Side-chain requirements for a nanobody against a putative pterin-4-alpha-carbinolamine dehydratase

The site examined here posed a problem of mixed chemistry. A helix presenting acidic, amide and small aliphatic groups lay beside a strand with an exposed backbone edge, and basic residues flanked both. A binder had to cover the nonpolar patches while accommodating polar groups that would otherwise be solvated by water. The target was a putative pterin-4-alpha-carbinolamine dehydratase from Candidatus Sysuiplasma superficiale, and the binder was a 126-residue nanobody. All structures and effects were computed rather than measured, each outcome resting on how a model rated the predicted interface.

Target sequence: MNVPTWELRYLQQNRKLDENEIAQKLASLDGWRIQDGKLSRSFKFAGFEEAIAFIVRIALEIEKIDHHPEMVNEYSTVTFRLTTHKIRNPDGTVSSGISLLDFELASRIDAHFRNYTSG

Starting nanobody sequence: EVQLQASGGGLVQAGGSLRLSCAASGRILSDDTMAWFRQAPGKEREFVTAINSRDGSASYTDSVKGRFTISRDNAKNTVYLEMNSLKPEDTAVYYCATYNLNDSSDSDLIFLEIYWGQGTQVTVSS

Folding the sequences together gives this model.
Amino acid sequence: MNVPTWELRYLQQNRKLDENEIAQKLASLDGWRIQDGKLSRSFKFAGFEEAIAFIVRIALEIEKIDHHPEMVNEYSTVTFRLTTHKIRNPDGTVSSGISLLDFELASRIDAHFRNYTSG
Amino acid sequence: EVQLQASGGGLVQAGGSLRLSCAASGRILSDDTMAWFRQAPGKEREFVTAINSRDGSASYTDSVKGRFTISRDNAKNTVYLEMNSLKPEDTAVYYCATYNLNDSSDSDLIFLEIYWGQGTQVTVSS
Repeated sequence: MNVPTWELRYLQQNRKLDENEIAQKLASLDGWRIQDGKLSRSFKFAGFEEAIAFIVRIALEIEKIDHHPEMVNEYSTVTFRLTTHKIRNPDGTVSSGISLLDFELASRIDAHFRNYTSG
Repeated sequence: EVQLQASGGGLVQAGGSLRLSCAASGRILSDDTMAWFRQAPGKEREFVTAINSRDGSASYTDSVKGRFTISRDNAKNTVYLEMNSLKPEDTAVYYCATYNLNDSSDSDLIFLEIYWGQGTQVTVSS
């Protein structure tokens, strides 16, 4: 019996990563780290208008993957703090932690920032 | 502030052995995990092995289990990678890394930042 591809990918992405798995994912990213238990990065913009526009643009990605980060704006800076609160562990328990979904969102945020800086 | 110097790479025939070493200098925390990653041409950098400084436990990626051994000399702030039964697919630039990390009392990861060393080339000929 085949499980639908979207369900399998969701289950595989919504599990708690250990430190080596996190290190593996961080190796392909720049500027991200774990801080206060969350996958975090700050982005600097030319001004407040550009920072707010970026937040709105990322909100569209958030709706596509249904994964909502903490977003903090201070003038021309936007900080994203990513975590997953309802991870279903193999033993049936639920915990908070860093999942593949957090890294997927981080990668999309980075892609949008690259577009902003290039043009 | 952490500087990592990796050495011991080279050219070796399949089935051979190499020992890599990585000396750490600067700010060193006794709780830091030290790790080896590798990057083959055209591929992403991948995890190979790590040793947790707190309990000395080691983790290995499946493709190297039984062939590679990580060890640490805390007095010298040096981590070693003993590579045996080398295969052509082990050809890569090997990087050492340290995880600057803190955990909660429940072992939840609070902080993690990775520091990378210079790579050393390992080439395994068939």

Residues were numbered sequentially along each chain, without an antibody numbering scheme. In the starting model, the target helix from E19 to A27 met framework residues and all three CDR loops, while CDR3 also ran along target residues R33 to G37. Mutations were always in the nanobody, and each variant was built on and compared with the baseline, the best design up to that point.

The first variant combined D108K and L109F in CDR3, where D108 had formed a salt bridge with target K16 and L109 had packed against target I34. It scored far below the baseline. No reliable pose emerged. Placing lysine opposite lysine plausibly turned attraction into repulsion, although the bulkier phenylalanine could also have contributed.

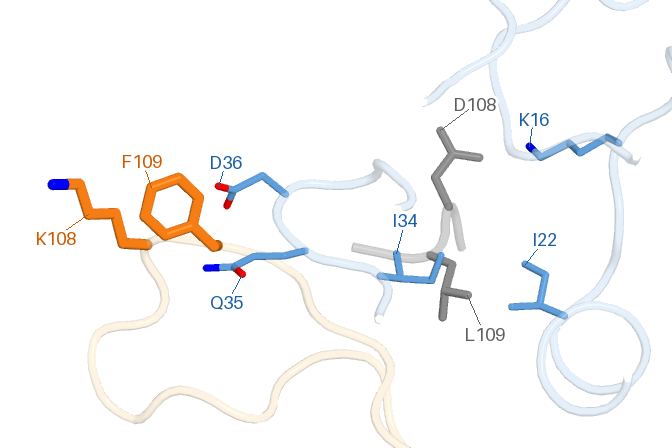
D108K and L109F on the baseline pose near target K16 and I34, with old side chains gray, new ones orange and target residues blue. These views use one predicted model apiece and draw its polar contacts as dashes; the description keeps to bonds found in a majority of the models.

L112V and E113W altered the stretch paired with the target strand. L112 had touched target I22, L26 and I34 and shared backbone hydrogen bonding with I34, while E113 had formed a salt bridge with target R33. The pair was predicted to be severely damaging, and the binding mode became uncertain. Tryptophan could not preserve the ion pair, but its effect was inseparable from that of valine.

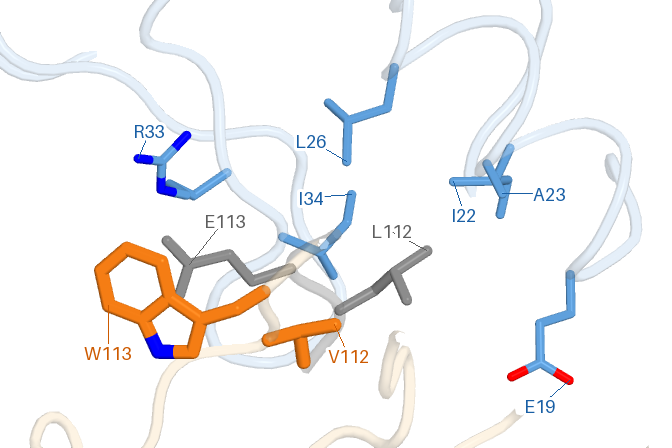
L112V and E113W with target I22, L26, R33 and I34.

N52S shortened a CDR2 residue that had no persistent contact with the target. The variant scored about level with the baseline and was not retained. Serine made no consistent contact either, which suggested that this exchange of small polar groups mattered little to the interface.

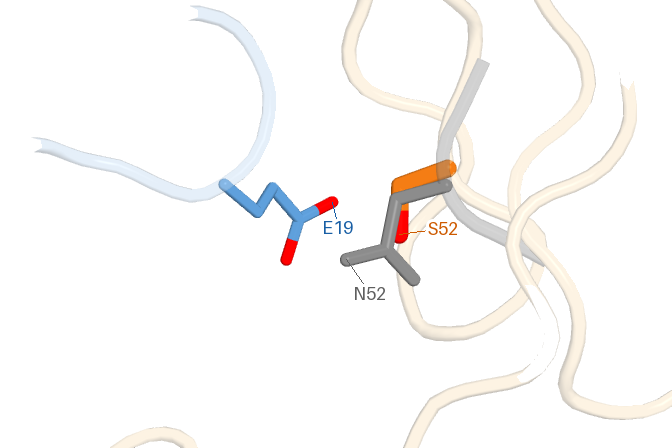
N52S shown with target E19.

Y99F removed the hydroxyl from a CDR3 tyrosine that had lain against target E19, N20 and A23 and hydrogen-bonded to N20. This was computed to be highly unfavorable, and the nanobody could no longer be placed with confidence. Because the ring was preserved, the result pointed to the hydroxyl, probably through its bond to the N20 amide.

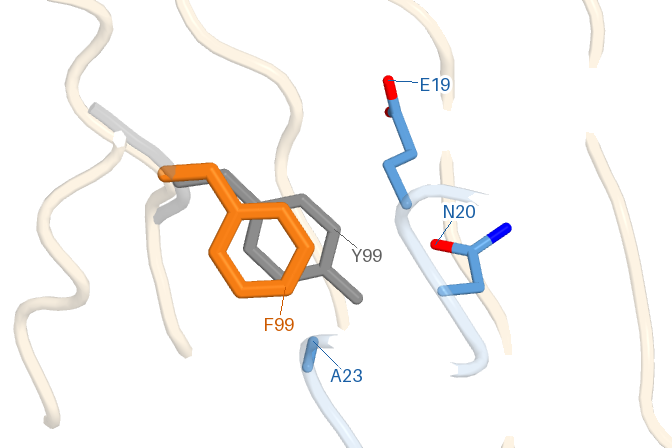
Y99F on the baseline pose beside target E19, N20 and A23.

L101P replaced a CDR3 leucine that had only grazed target E19. It scored below the baseline. Proline packed against E19, and framework F37 gained contact with target A27, but the backbone hydrogen bond between framework F47 and target Q24 disappeared, as did the packing of Y99 on target N20. A more constrained loop may have shifted the nanobody along the helix.

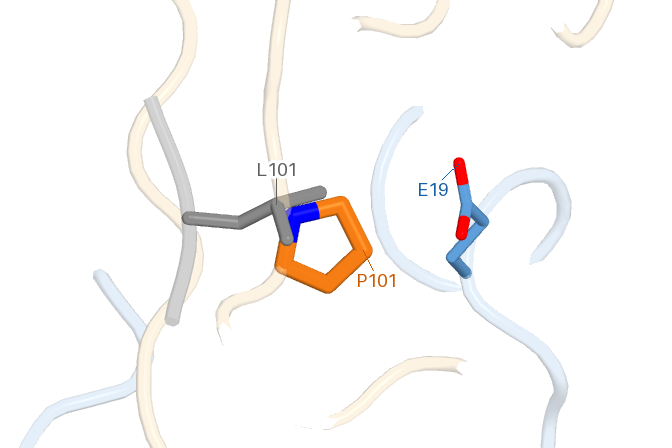
L101P next to target E19.

In CDR2, S59L exchanged a serine that had hydrogen-bonded to target N20 for a larger, nonpolar residue. The mutation was predicted to be very damaging and left no dependable model of the complex. Leucine could not supply that bond and may also have crowded the amide.

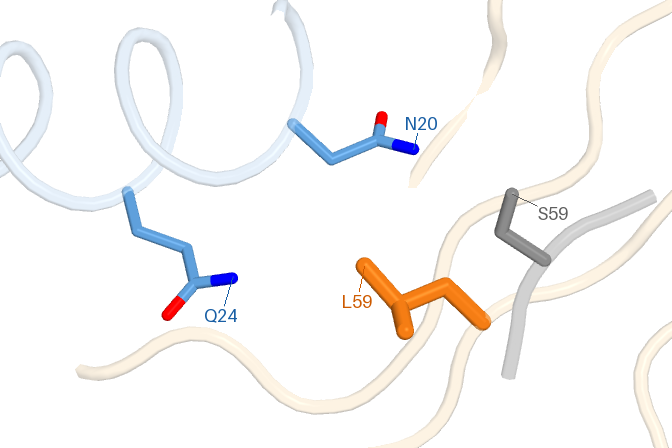
S59L near target N20 and Q24.

Y99H and L101R together changed the tyrosine bonded to target N20 and the leucine at the margin of target E19. The variant fell far below the baseline, with its orientation unresolved. Histidine probably lacked the reach of the tyrosine hydroxyl, and any attraction between arginine and E19 did not rescue the pair.

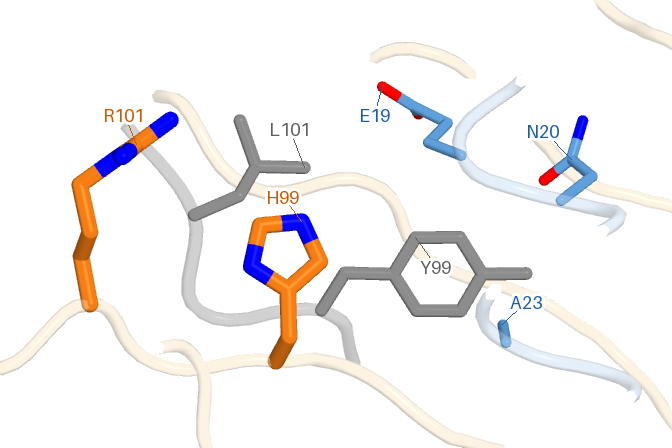
Y99H and L101R on the baseline pose with target E19, N20 and A23.

I110L was paired with L112V. The backbone of I110 had hydrogen-bonded to those of target D36 and G37, and L112 had joined target I34 through its backbone while contacting I22, L26 and I34. The combination was computed to be strongly unfavorable and gave no trustworthy pose. Both mutations altered branching next to the backbone, which might have disturbed strand pairing, though neither was tested alone.

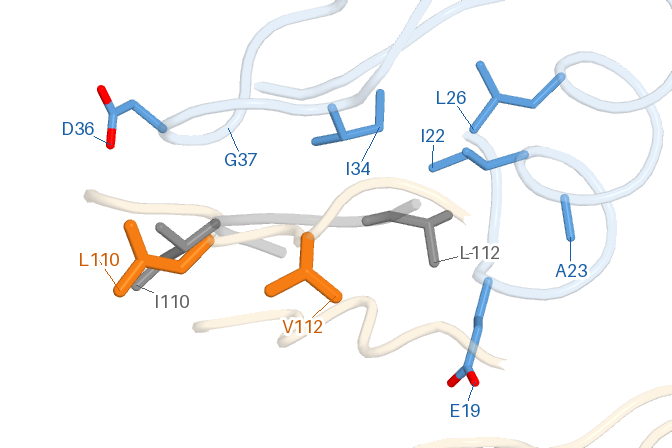
I110L and L112V with target L26, I34, D36 and G37.

F111L and I114Y changed two further CDR3 residues, of which F111 had rested on target R33 and I114 on target A23 and L26. This variant scored well below the baseline, by a large margin, and its placement was uncertain. Loss of the ring against arginine or extra bulk against the helix could have been responsible.

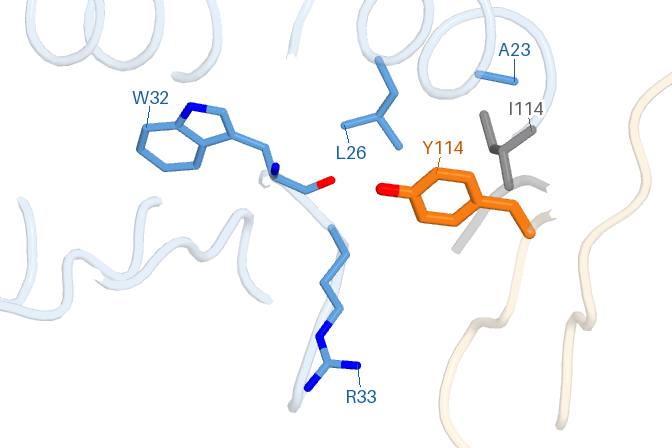
I114Y on the baseline pose near target A23 and L26.

L112E introduced a charge where leucine had met target I22, L26 and I34. It was predicted to be tolerated, with essentially no change, and the baseline was kept. Glutamate retained both packing and backbone bonding with I34, while L101 now packed on target E19, I22 and A23. That rearrangement may have offset the loss of the S59 bond and Y99 packing at target N20 and of the D108 salt bridge to target K16. Leucine itself thus appeared dispensable at position 112, and those polar contacts were not required in every pose.

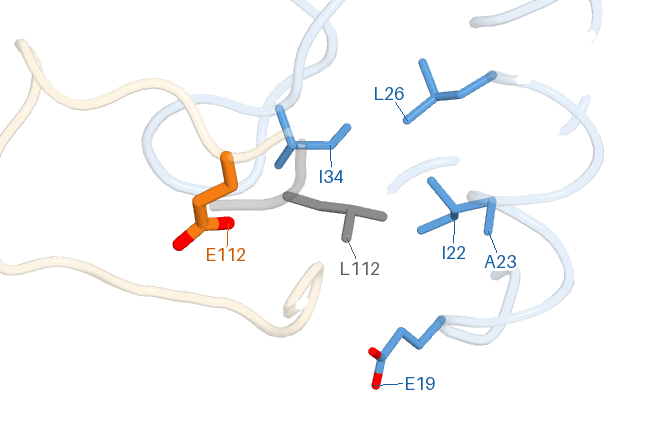
L112E among target I22, L26 and I34.

F111Y added a hydroxyl to the ring that had lain on target R33. The variant scored above the baseline and replaced it. Tyrosine kept the R33 contact and also reached target Q35, so an aromatic ring with a polar tip probably suited this polar face of the strand.

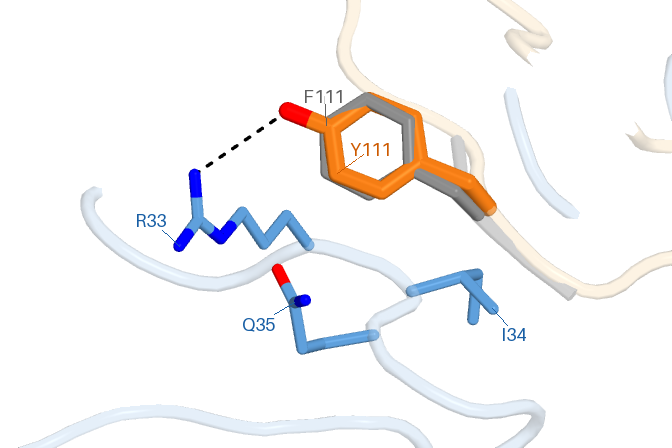
F111Y with target R33, I34 and Q35.

On this baseline, N52S was combined with D103Y. Neither original residue had a persistent target contact, although D103 in CDR3 had sat near the like charge of target E19 in the starting model. The pair was predicted to be advantageous, and both mutations were carried forward. Y103 hydrogen-bonded to E19, while S52 remained uninvolved. Since N52S alone had been neutral earlier, the gain probably came from replacing an acid with a hydrogen-bond donor near the glutamate.

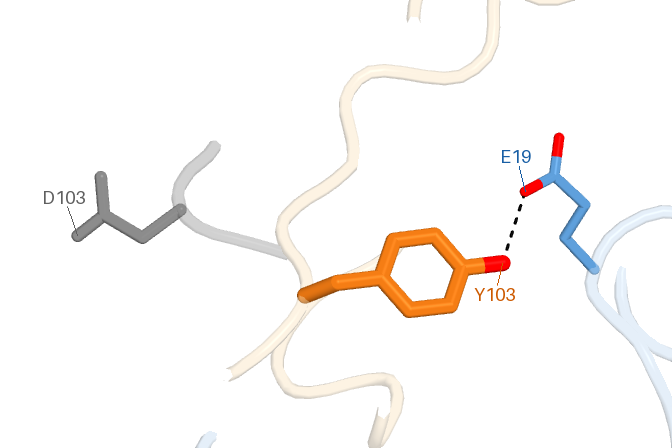
D103Y beside target E19, with the earlier binder laid onto the variant's pose.

Y111G and I114W removed the ring on target R33 and enlarged the residue touching target A23 and L26. Together they were computed to be unfavorable. Glycine only brushed target I34, whereas tryptophan packed on A23, L26 and A27 and bonded to the A23 backbone. Framework R45 gained a salt bridge with target D30, but T33 in CDR1 lost its hydrogen bond to target E19, and F37 lost its packing on A23 and Q24. The new contacts apparently did not repay these losses and that of the ring.

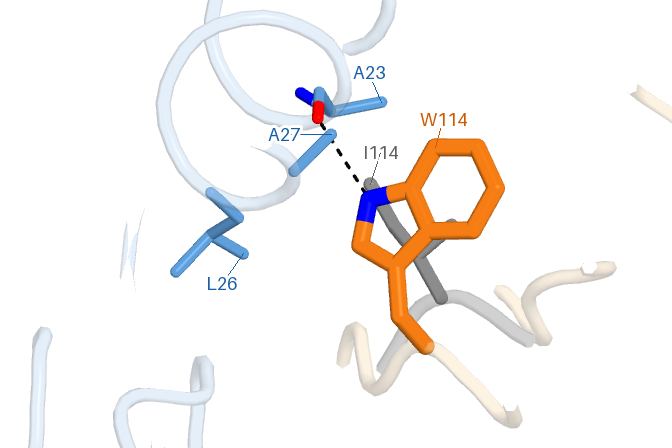
I114W against target A23, L26 and A27.

L101F enlarged the leucine that by then packed on target E19. The variant scored far below the baseline. Phenylalanine still touched E19, and L109 and L112 gained contacts with target I22 and L26, respectively. However, T33 lost its bond to E19, R45 its backbone bond to target Q24, and F47 its packing on target N20. The rigid ring may have displaced the helix from these partners.

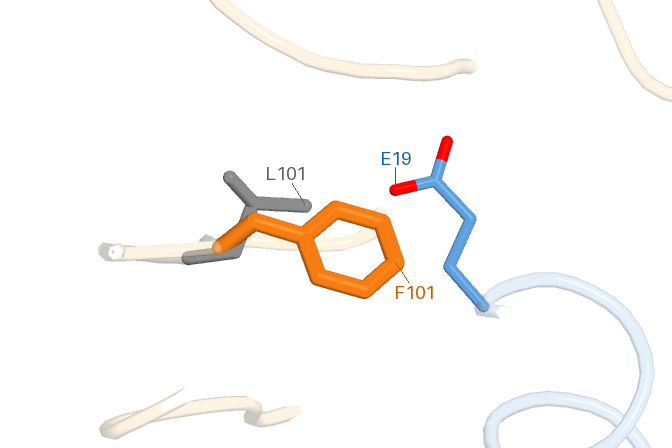
L101F adjacent to target E19.

Y99F was next combined with I110P, altering the tyrosine bonded to target N20 and the residue whose backbone paired with target D36 and G37. The prediction was severely damaging for this pair, and no convincing pose was obtained. Y99F alone had been enough for such a loss earlier, and proline, which lacks a backbone NH, may have compounded it.

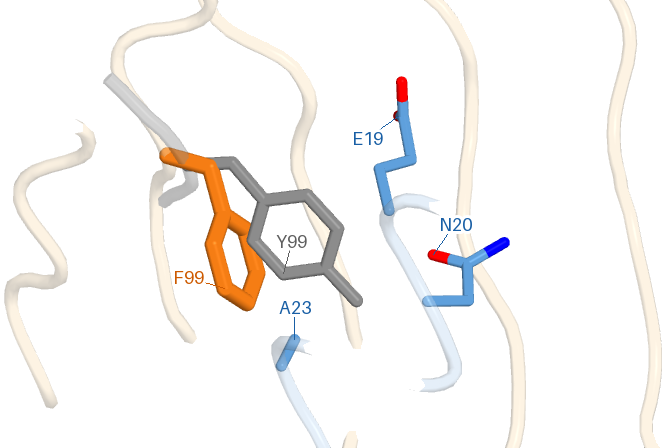
Y99F on the baseline pose with target E19, N20 and A23.

T33Y and L101K changed two neighbors of target E19, the threonine that had hydrogen-bonded to it and the leucine that had packed on it. The result was computed to be highly unfavorable, with the binding geometry left in doubt. Tyrosine may have been too long for the threonine's place, and the complementary charge of lysine was not enough to save the combination.

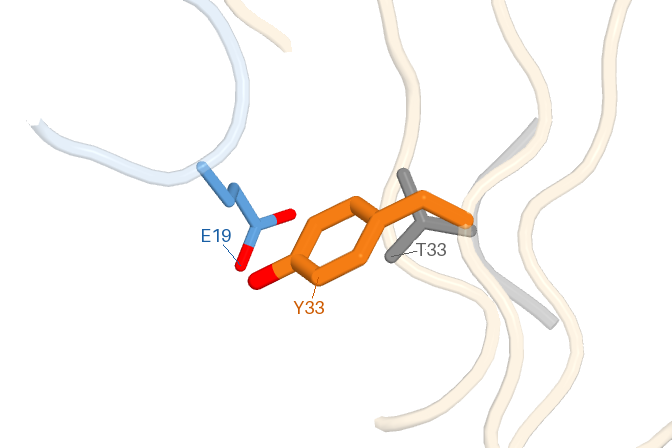
T33Y and target E19 on the baseline pose.

The best design overall carried N52S, D103Y and F111Y. It scored far above the starting nanobody, and its interface was predicted with confidence.

Final nanobody sequence: EVQLQASGGGLVQAGGSLRLSCAASGRILSDDTMAWFRQAPGKEREFVTAISSRDGSASYTDSVKGRFTISRDNAKNTVYLEMNSLKPEDTAVYYCATYNLNYSSDSDLIYLEIYWGQGTQVTVSS

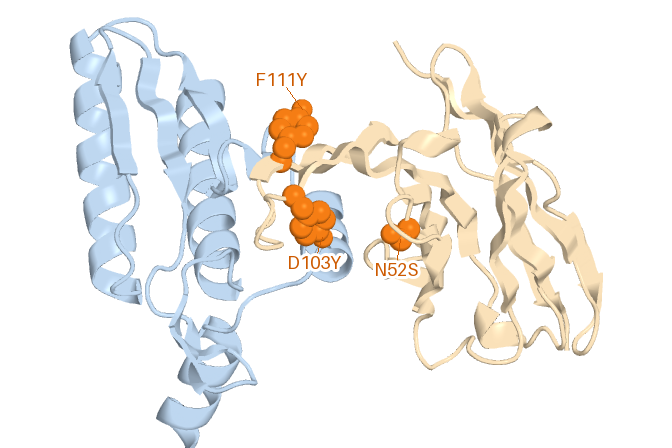
The final complex, with the target pale blue, the nanobody pale orange and the mutated side chains as orange spheres.

Overall, the predictions favored neutral hydroxyl groups around the polar end of the target helix, with T33 and Y103 addressing E19, and S59 and Y99 addressing N20. Leucine was preferred at binder position 101. The rest of the helix was covered by binder F37, I114 and W116, with the backbones of R45 and F47 bonded to target Q24. Along the target strand, the favored design kept backbone pairing through positions 110 and 112, tyrosine at 111 over target R33, and acids at 108 and 113 opposite target K16 and R33, although the value of those acids was never isolated. The changes most clearly to be avoided, by these predictions, were removing the hydroxyl at 99, placing leucine at 59, and introducing proline or phenylalanine at 101. Basic residues at 101 or 108, valine at 112 and large aromatics at 114 were disfavored only in combination with other mutations.